The target is tRNA1(Val) (adenine(37)-N6)-methyltransferase from Oscillospiraceae, an enzyme that methylates a base in valine tRNA. The site spans helices, strands and loops, bringing the target's N-terminal region together with residues near its C-terminus. It mixes aromatic side chains with charged ones, including several arginines.

Target sequence: MKAERLEPLSRDYSVIVSQSHRFNTDTILLAAFSTPRAGELCADLGTGCGAIPLIWCARAKPRKIYALEIQEEACAMARRSVEYNRLSETVKVVHGDICEIKKYGLPAGEFGTVACNPPYKIDGTGIHNPSEALRVARHETACRFEDIAKAAAHLLRFGGRFFCCMRPERLCGAMLDLRNAGLEPKRLRFVQQRPNRPPFLFLLQANRGGKAGMTVDPVLFIEGSNGFSEEMQQIYGEYTLNKGASGK

Starting binder, a nanobody (VHH): QVQLVESGGGLVQPGGSLRLSCAASGFTVRTSFMGWFRQDPGKEREFVAALSAGFSNAAYADSVKGRFTISRDNAKNTLYLQMNNPKPEDTAVYYCARLRWFFNDDMLEQADYWGQGTQVTVSS

In silico complex, binder last:
Amino acid sequence: MKAERLEPLSRDYSVIVSQSHRFNTDTILLAAFSTPRAGELCADLGTGCGAIPLIWCARAKPRKIYALEIQEEACAMARRSVEYNRLSETVKVVHGDICEIKKYGLPAGEFGTVACNPPYKIDGTGIHNPSEALRVARHETACRFEDIAKAAAHLLRFGGRFFCCMRPERLCGAMLDLRNAGLEPKRLRFVQQRPNRPPFLFLLQANRGGKAGMTVDPVLFIEGSNGFSEEMQQIYGEYTLNKGASGK
Amino acid sequence: QVQLVESGGGLVQPGGSLRLSCAASGFTVRTSFMGWFRQDPGKEREFVAALSAGFSNAAYADSVKGRFTISRDNAKNTLYLQMNNPKPEDTAVYYCARLRWFFNDDMLEQADYWGQGTQVTVSS
């Protein structure tokens, strides 16, 4: 039995995490970048432990969130987090494969916001983690980014928005896959440690049926003078940053 | 100006415990990604544990899961590694590091500031 713990995400919400099912900084950045508009139907494709849906609820007033996850253990954890936060009326965890999005009875063509934080590693070219859980997950990642783009396009209403984050070397391919699925790149933001370091992540928005023309946001710097930059502190939030001090 | 100073290393018996400390100056531990690494002579440094900025979310190498705990004391601006039930295989120089990013892969590449290291020897 793997150790689980309750991790505060905000003043109002906490998420259950484990070593195998947890969130990282990219999760926090994507959730902030993809904040839904009020009243929207939302989907988080590959929700993992369910952190993005909870952050969306803390930051906005979505009508309903469908959180899709292929791993049964992660779905069970995410459902417990949703129940703990009393969000069962708003967040529905769906055990399913993104590649088979049509099987789950989701209201196609009605979504205003869809997000996905896809795996970064490229099979056969990257460094393998010897962990059995990570090895199994890598072998089960048959769903490519072009499949994710098609699933998002299927869910989104005209003018609806898709959000993702990936490493910079994937940018050209990701934009091609999005456009081939009818999702036009509209907003790009690079993330880097500090001014003299190359970006290590991008955040990307694409719109179903969007017109050509993309905005490139100012770079998000992780580092400020004494740790996080001001913007990173705002994204993480006062409660989250102060909880570490009070909890220890 | 950034400095990381490890302490608390030494000799420990198998099954005992030892707590390593890393006093930081020039930056705030609370809002930084932090980690512990270790190195045997003639080998590359290897990841031991990492702690997310602001959160209690931590990652551990498989070899230390359930035995080691990473934590911080924000008032003292100090990172800790609690080493319970150490094994002879845990003998190494332990390094504190500041990480660029809390990431699942390639933690060694994420380290951009290092301490001087503290020796831990687990008697056989």
């Amino acid at each position: 039995m793997k150790a689980e713990r309750l991790e505060p995400l905000s003043r109002d919400y906490s998420v259950i995490v484990s070593q195998s099912h947890r969130f990282n900084t990219d999760t926090i950045l994507l959730a902030a970048f993809s904040t839904p508009r009020a009243g929207e139907l939302c989907a988080d494709l590959g929700t993992g432990c369910g952190a993005i849906p909870l952050i969306w609820c803390a930051r906005a007033k979505p009508r309903k969130i469908y959180a899709l996850e292929i791993q049964e253990e992660a779905c069970a954890m995410a459902r417990r987090s949703v129940e703990y936060n009393r969000l069962s009326e708003t967040v529905k965890v769906v055990h399913g494969d993104i590649c088979e999005i049509k099987k789950y009875g989701l209201p196609a063509g009605e979504f205003g916001t869809v997000a996905c934080n896809p795996p970064y590693k490229i099979d056969g070219t990257g460094i393998h983690n010897p962990s059995e859980a990570l090895r199994v997950a890598r072998h089960e990642t048959a769903c490519r980014f072009e499949d994710i783009a098609k699933a998002a396009a299927h869910l989104l209403r005209f003018g609806g928005r898709f959000f993702c984050c990936m490493r910079p070397e994937r940018l050209c391919g990701a934009m091609l896959d999005l456009r081939n699925a009818g999702l036009e790149p509209k907003r790009l933001r690079f993330v880097q440690q500090r001014p003299n370091r190359p970006p290590f992540l991008f955040l990307l928005q694409a719109n179903r049926g969007g017109k050509a023309g993309m905005t490139v946001d100012p770079v998000l710097f992780i580092e400020g003078s004494n740790g996080f930059s001001e913007e990173m502190q705002q994204i993480y939030g006062e409660y989250t940053l102060n909880k570490g001090a009070s909890g220890k | 100006q950034v400095q990381l100073v490890e302490s608390g290393g030494g000799l420990v018996q198998p099954g005992g415990s030892l707590r390593l400390s890393c006093a930081a100056s020039g930056f705030t531990v609370r809002t930084s990604f932090m980690g512990w690494f270790r190195q045997d002579p003639g080998k590359e440094r290897e990841f031991v544990a990492a702690l997310s900025a602001g959160f209690s979310n931590a990652a551990y190498a498989d070899s230390v899961k359930g035995r080691f705990t990473i934590s911080r004391d924000n008032a003292k601006n100090t990172l800790y590694l609690q080493m319970n039930n150490p094994k002879p295989e845990d003998t190494a120089v332990y390094y504190c590091a500041r990480l660029r990013w809390f990431f699942n892969d390639d933690m060694l590449e994420q380290a951009d500031y290092w301490g001087q290291g503290t020796q831990v020897t687990v008697s056989s």

Residues are numbered sequentially along each chain, without an antibody numbering scheme. All structures and binding effects here are computed, not measured. Each trial mutates the template, meaning the best design so far, and is compared with it.

## Trial 1: D106E

Binder D106, in CDR3, has no stable contact with the target. Lengthening it to glutamate leaves predicted binding unchanged, and the template stays. E106 only grazes target R167, and binder D112 now lies near the like-charged target E223. The extra reach apparently yields no useful charge pair.

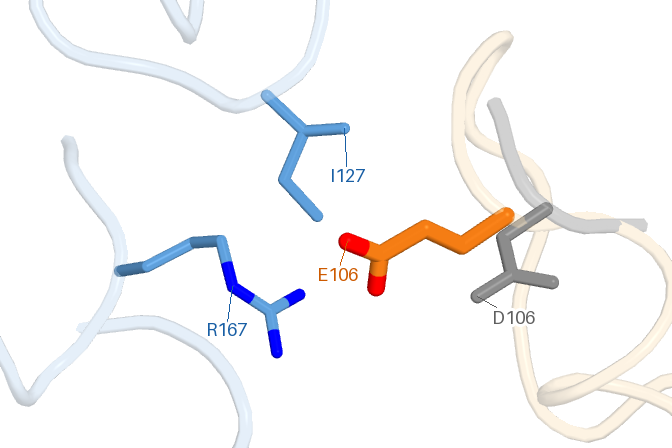
D106E with target I127 and R167, showing the old side chain in gray, the new one in orange and target residues in blue. Dashes in these pictures mark polar contacts in a single prediction; the text counts only contacts that most of the models share.

## Trial 2: W101Y/D105E

Both mutations are in CDR3, where W101 packs against target T25, D26, F200 and L201, and D105 brushes target K121. The pair ranks about level with the template and is not kept.

The smaller Y101 retains only the packing on target F200, while E105 rests against target Y120 and forms a salt bridge with target R167. Binder N74 loses its hydrogen bond to the backbone of target G244. Gains and losses may cancel, but the two mutations cannot be judged separately here.

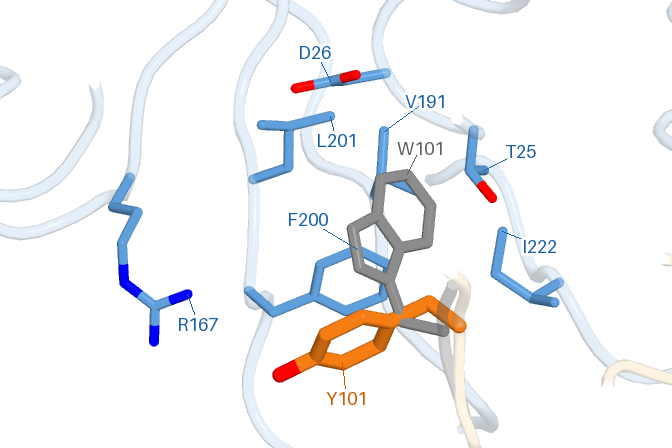
W101Y with target T25, D26, R167, F200 and L201.

## Trial 3: A59S

Binder A59, in CDR2, sits at the edge of contact with target Q19 and R22. Serine makes no real difference to predicted binding, so alanine stays. S59 is just as peripheral, and binder F102 stops packing against target N24. The added hydroxyl seems to find no partner.

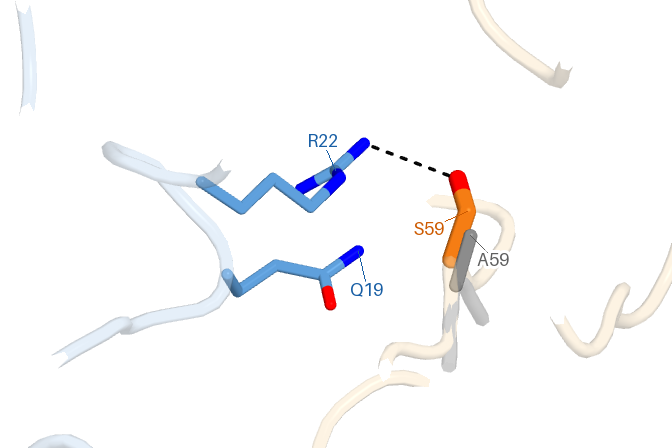
A59S with target Q19 and R22.

## Trial 4: N104T

The amide of binder N104, in CDR3, hydrogen-bonds to target R22 and N24. With threonine, predicted binding is essentially unchanged, and the template stands. T104 loses both bonds and only skims target R167. These bonds may be worth little overall, as is common when water can satisfy the same polar groups.

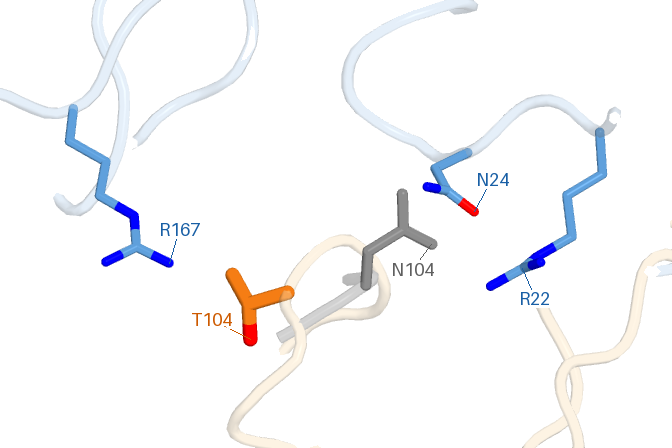
N104T with target R22, N24 and R167.

## Trial 5: F27I/R100Q

Binder F27, in CDR1, lightly touches target N226. Binder R100, in CDR3, packs against target Q193, close to the positive charges of target R194 and R197. The double mutant ranks much the same as the template and is set aside.

I27 remains marginal. Q100 keeps the packing, hydrogen-bonds to target Q193 through its backbone and gains a hydrogen bond to target R197. Removing a like charge looks favorable, and the contacts do not explain why no benefit appears.

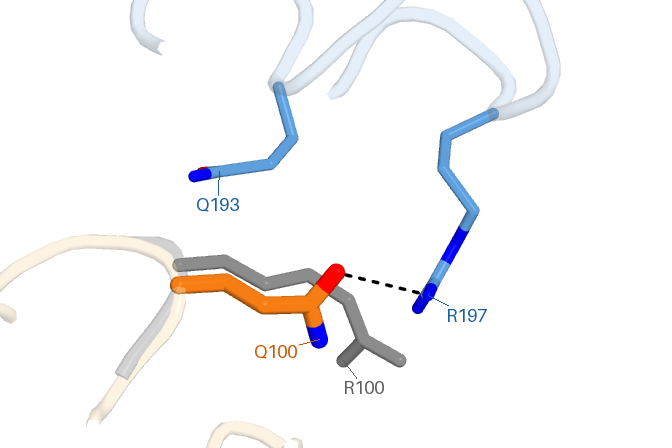
R100Q with target Q193 and R197.

## Trial 6: A53M

In CDR2, binder A53 packs against the ring of target F228. Predicted binding holds steady with methionine, which is not adopted. M53 meets the same ring, binder F55 picks up target P8, and binder N74 loses its bond to target G244. There seems to be room for a longer side chain here, but little more for it to bury.

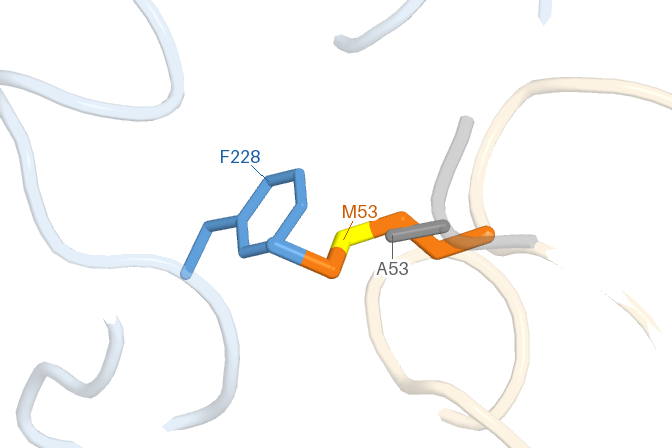
A53M with target F228.

## Trial 7: G54M/D112Y

Binder G54, in CDR2, makes only glancing contact with target T240, L241 and G244. Binder D112, in CDR3, forms a salt bridge with target R194. Predicted binding is improved, and the double mutant becomes the template.

M54 packs against target F228 and Y236, placing a flexible nonpolar side chain on an aromatic surface. Y112 gives up the salt bridge but both packs against and hydrogen-bonds to target Q193 and E223. The bond from binder N74 to target G244 is lost. Added packing is a plausible cause of the gain, though neither mutation can be credited alone.

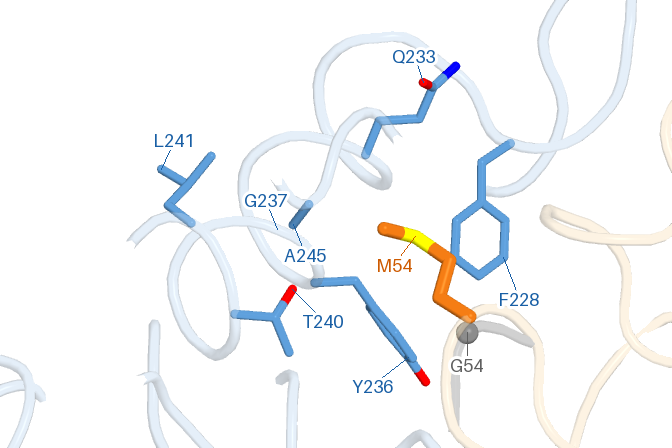
G54M with target F228, Y236, T240 and L241.

## Trial 8: R30H

Binder R30, in CDR1, has no consistent target contact in the current template. The histidine variant ranks worse and is dropped.

H30 makes no lasting contact either, so local contacts do not explain the result. The losses are in CDR3, where R98 loses its salt bridge to target E223, F103 its packing on target Y120, and N104 its hydrogen bond to target R22. The effect may be indirect, through loop shape or the way the binder sits.

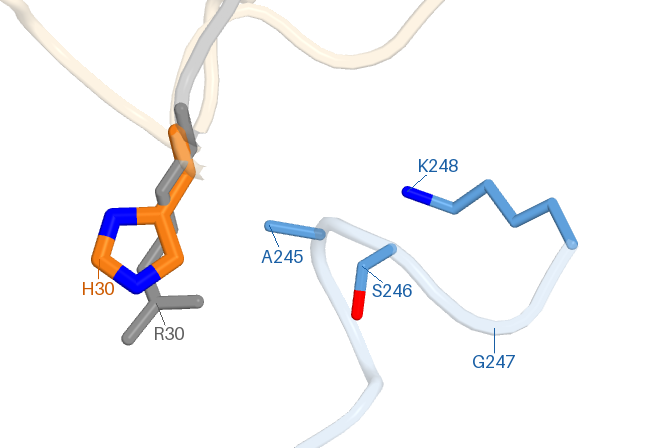
R30H with target A245, S246, G247 and K248.

## Trial 9: W101Y

This CDR3 mutation is now made alone, on a template where W101 packs against target T25, L29, F200 and L201. Predicted binding is greatly improved, and Y101 is carried forward.

The tyrosine itself packs only against target F200, but its neighbors gain. Binder R100 hydrogen-bonds to target Q193, and binder F103 packs against target T25 and F200, although binder S56 loses a hydrogen bond to target E7. The smaller ring probably lets the loop settle better. The same mutation gave no net gain in trial 2, so its value seems to depend on context, either the accompanying D105E there or the G54M/D112Y present here.

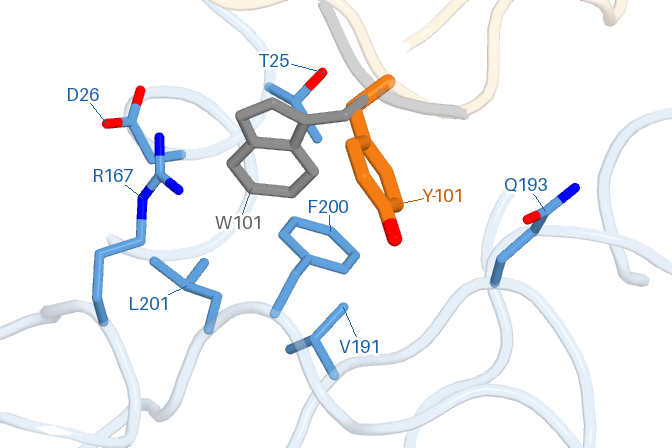
W101Y with target T25, D26, R167, Q193, F200 and L201.

## Trial 10: F102W

Binder F102, in CDR3, packs against target N24, while its backbone hydrogen-bonds to target T25. Enlarging the ring to tryptophan reduces predicted binding, so phenylalanine stays.

W102 keeps the backbone bonds but loses the packing. In CDR2, S56 loses its backbone bond to target R5, and N57 its packing on target R22. With the backbone held against the target, the bulkier indole may have no good way to fit.

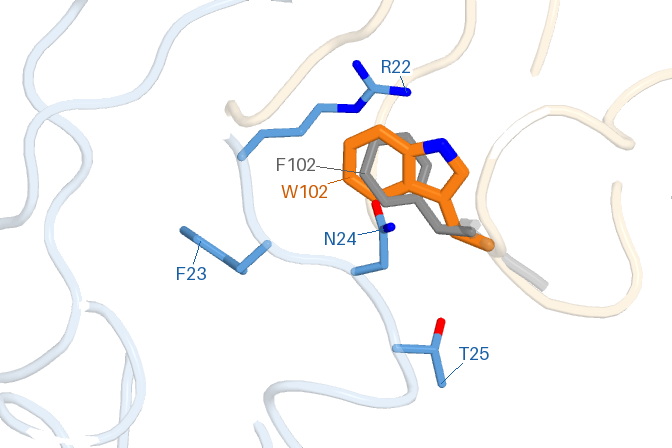
F102W with target R22, F23, N24 and T25.

## Trial 11: F55G

The ring of binder F55, in CDR2, lies against target E7, F23, I28, Y236, Y239 and T240. Without this side chain the design ranks worse, and the template is retained.

G55 hardly reaches even target Y239. Binder S56 gains a bond to target E7 and binder Y101 gains packing on target T25, but binder N57, R100 and F103 each lose contact. Glycine likely leaves a largely hydrophobic pocket empty, and may also loosen the loop.

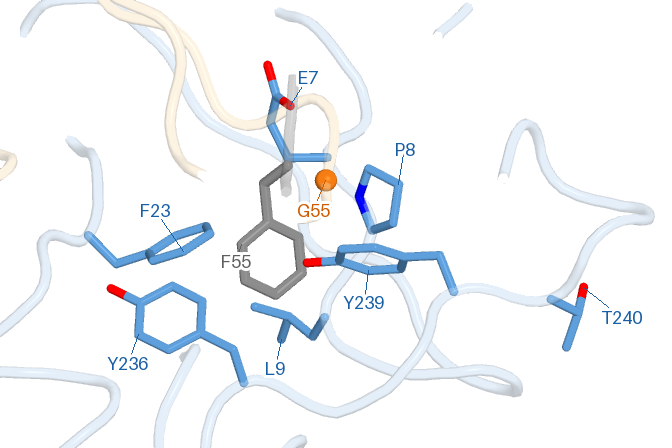
F55G with target E7, L9, F23, Y236, Y239 and T240.

## Trial 12: S56R/A58G

Both positions are in CDR2. The backbone of S56 hydrogen-bonds to target R5 and E7, and A58 brushes target R5, Q19 and R22. Predicted binding is about the same, and neither mutation is kept.

R56 preserves the backbone bond to target E7 but forms no salt bridge with it. G58 only grazes target R22, and binder N57 no longer packs against that arginine. Binding through the backbone may explain why position 56 accepts so different a side chain.

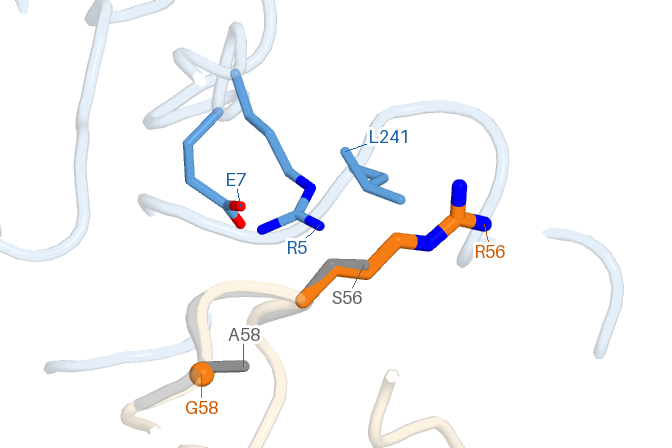
S56R/A58G with target R5, E7 and L241.

## Trial 13: R98Y

At the base of CDR3, binder R98 forms a salt bridge with target E223. Tyrosine sharply reduces predicted binding and is rejected.

Y98 still hydrogen-bonds to target E223, but without a positive charge. Binder Y112 loses its own bond to that glutamate and engages target R194 instead. Binder R100 loses its bond to target Q193, while binder S56 gains one to target R5. A neutral hydrogen bond seems a poor substitute for the charge pair, and the ring may disturb the surrounding polar network.

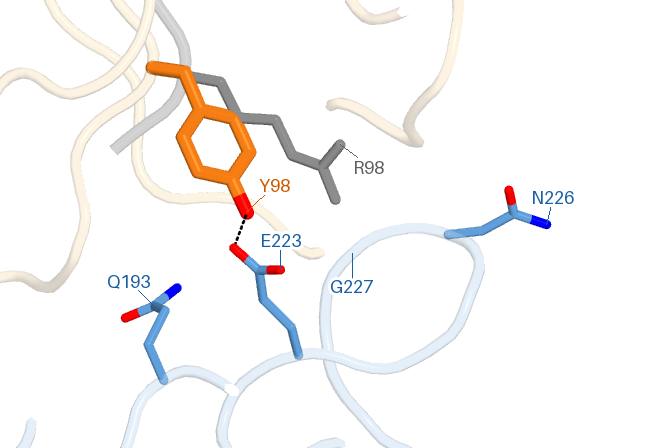
R98Y with target Q193, E223, N226 and G227.

## Trial 14: F103M

Binder F103, in CDR3, packs against target T25, D26 and F200. The methionine variant ranks better and takes over as the template.

M103 keeps those contacts and also reaches target Y120. Binder Y101 gains a hydrogen bond to target R167, and binder F55 adds packing on target L9. A flexible side chain probably follows this uneven surface better than a rigid ring, and may leave room for the nearby tyrosine to bond.

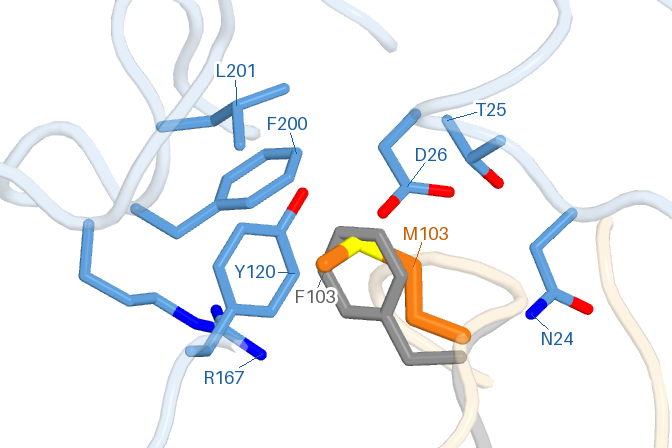
F103M with target T25, D26, Y120, R167 and F200.

## Trial 15: Y112L

Binder Y112, in CDR3, packs against target Q193 and hydrogen-bonds to target E223. Predicted binding is reduced with leucine, so tyrosine remains.

L112 keeps the packing but has no hydroxyl to offer. The salt bridge from binder R98 to target E223 and the bond from binder R100 to target Q193 also disappear. Tyrosine thus appears to support a polar network that nonpolar bulk alone cannot.

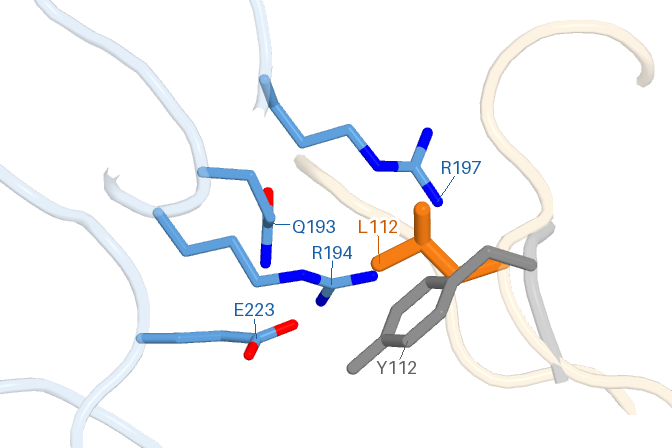
Y112L with target Q193, R194, R197 and E223.

## Trial 16: N57S/Y101F

Binder N57, in CDR2, packs against target F23 and hydrogen-bonds to its backbone, while its own backbone bonds to target E7. Binder Y101, in CDR3, packs against target T25 and F200 and hydrogen-bonds to target R167. Together the mutations rank far worse, and both are discarded.

The shorter S57 keeps only the bond to target E7. F101, lacking the hydroxyl, keeps only the packing on target F200. Each gives up a hydrogen bond and some packing, so either or both could account for the drop.

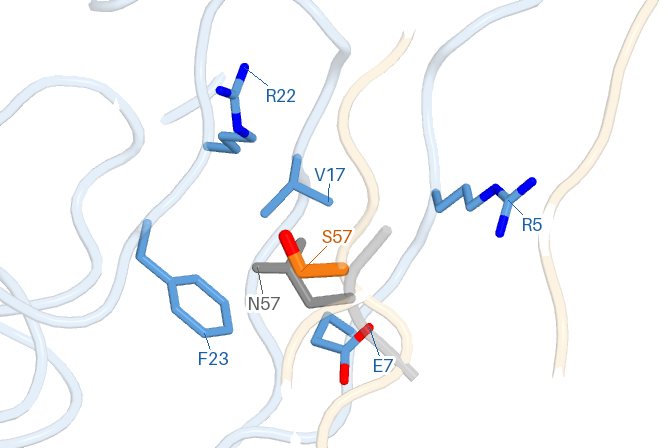
N57S with target E7, R22 and F23.

## The resulting design

The best design overall is the template from trial 14, carrying G54M/W101Y/F103M/D112Y. It ranks far better than the start, and its interface is predicted with confidence.

Final sequence: QVQLVESGGGLVQPGGSLRLSCAASGFTVRTSFMGWFRQDPGKEREFVAALSAMFSNAAYADSVKGRFTISRDNAKNTLYLQMNNPKPEDTAVYYCARLRYFMNDDMLEQAYYWGQGTQVTVSS

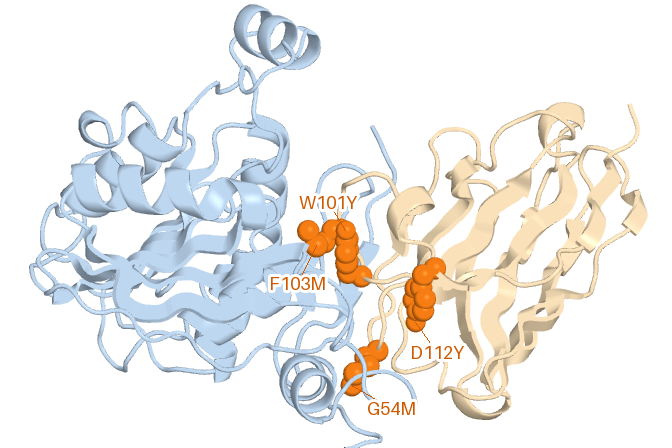
The final complex, with the target in pale blue, the binder in pale orange and the side chains that differ from the start as orange spheres.

## What the target wants

The predictions favor nonpolar side chains against the target's aromatic C-terminal surface. Binder F55 fills the pocket lined by target L9, F23, I28, Y236, Y239 and T240. Binder F33, A53 and M54 gather around target F228, although M54 was never tested alone.

In CDR3, fit appears to matter more than size. The predictions prefer tyrosine to tryptophan at binder position 101, at least alongside M54 and Y112, and phenylalanine to tryptophan at 102. At 103 they prefer methionine to phenylalanine. Together these residues cover target N24, T25, D26, Y120 and F200.

Around target Q193 and E223, the favored partners are a positive charge at binder position 98 and a hydrogen-bonding aromatic at 112. The amide of binder N57 and the hydroxyl of binder Y101 are best kept, since losing them together is costly.

The changes to avoid are emptying the pocket at binder position 55, enlarging 102, replacing the charge at 98 and making 112 purely nonpolar. R30H is also disfavored, despite the lack of direct contact. The substitutions tried at binder positions 27, 53, 56, 58, 59, 100, 104 and 106, some only in pairs, leave predicted binding about the same.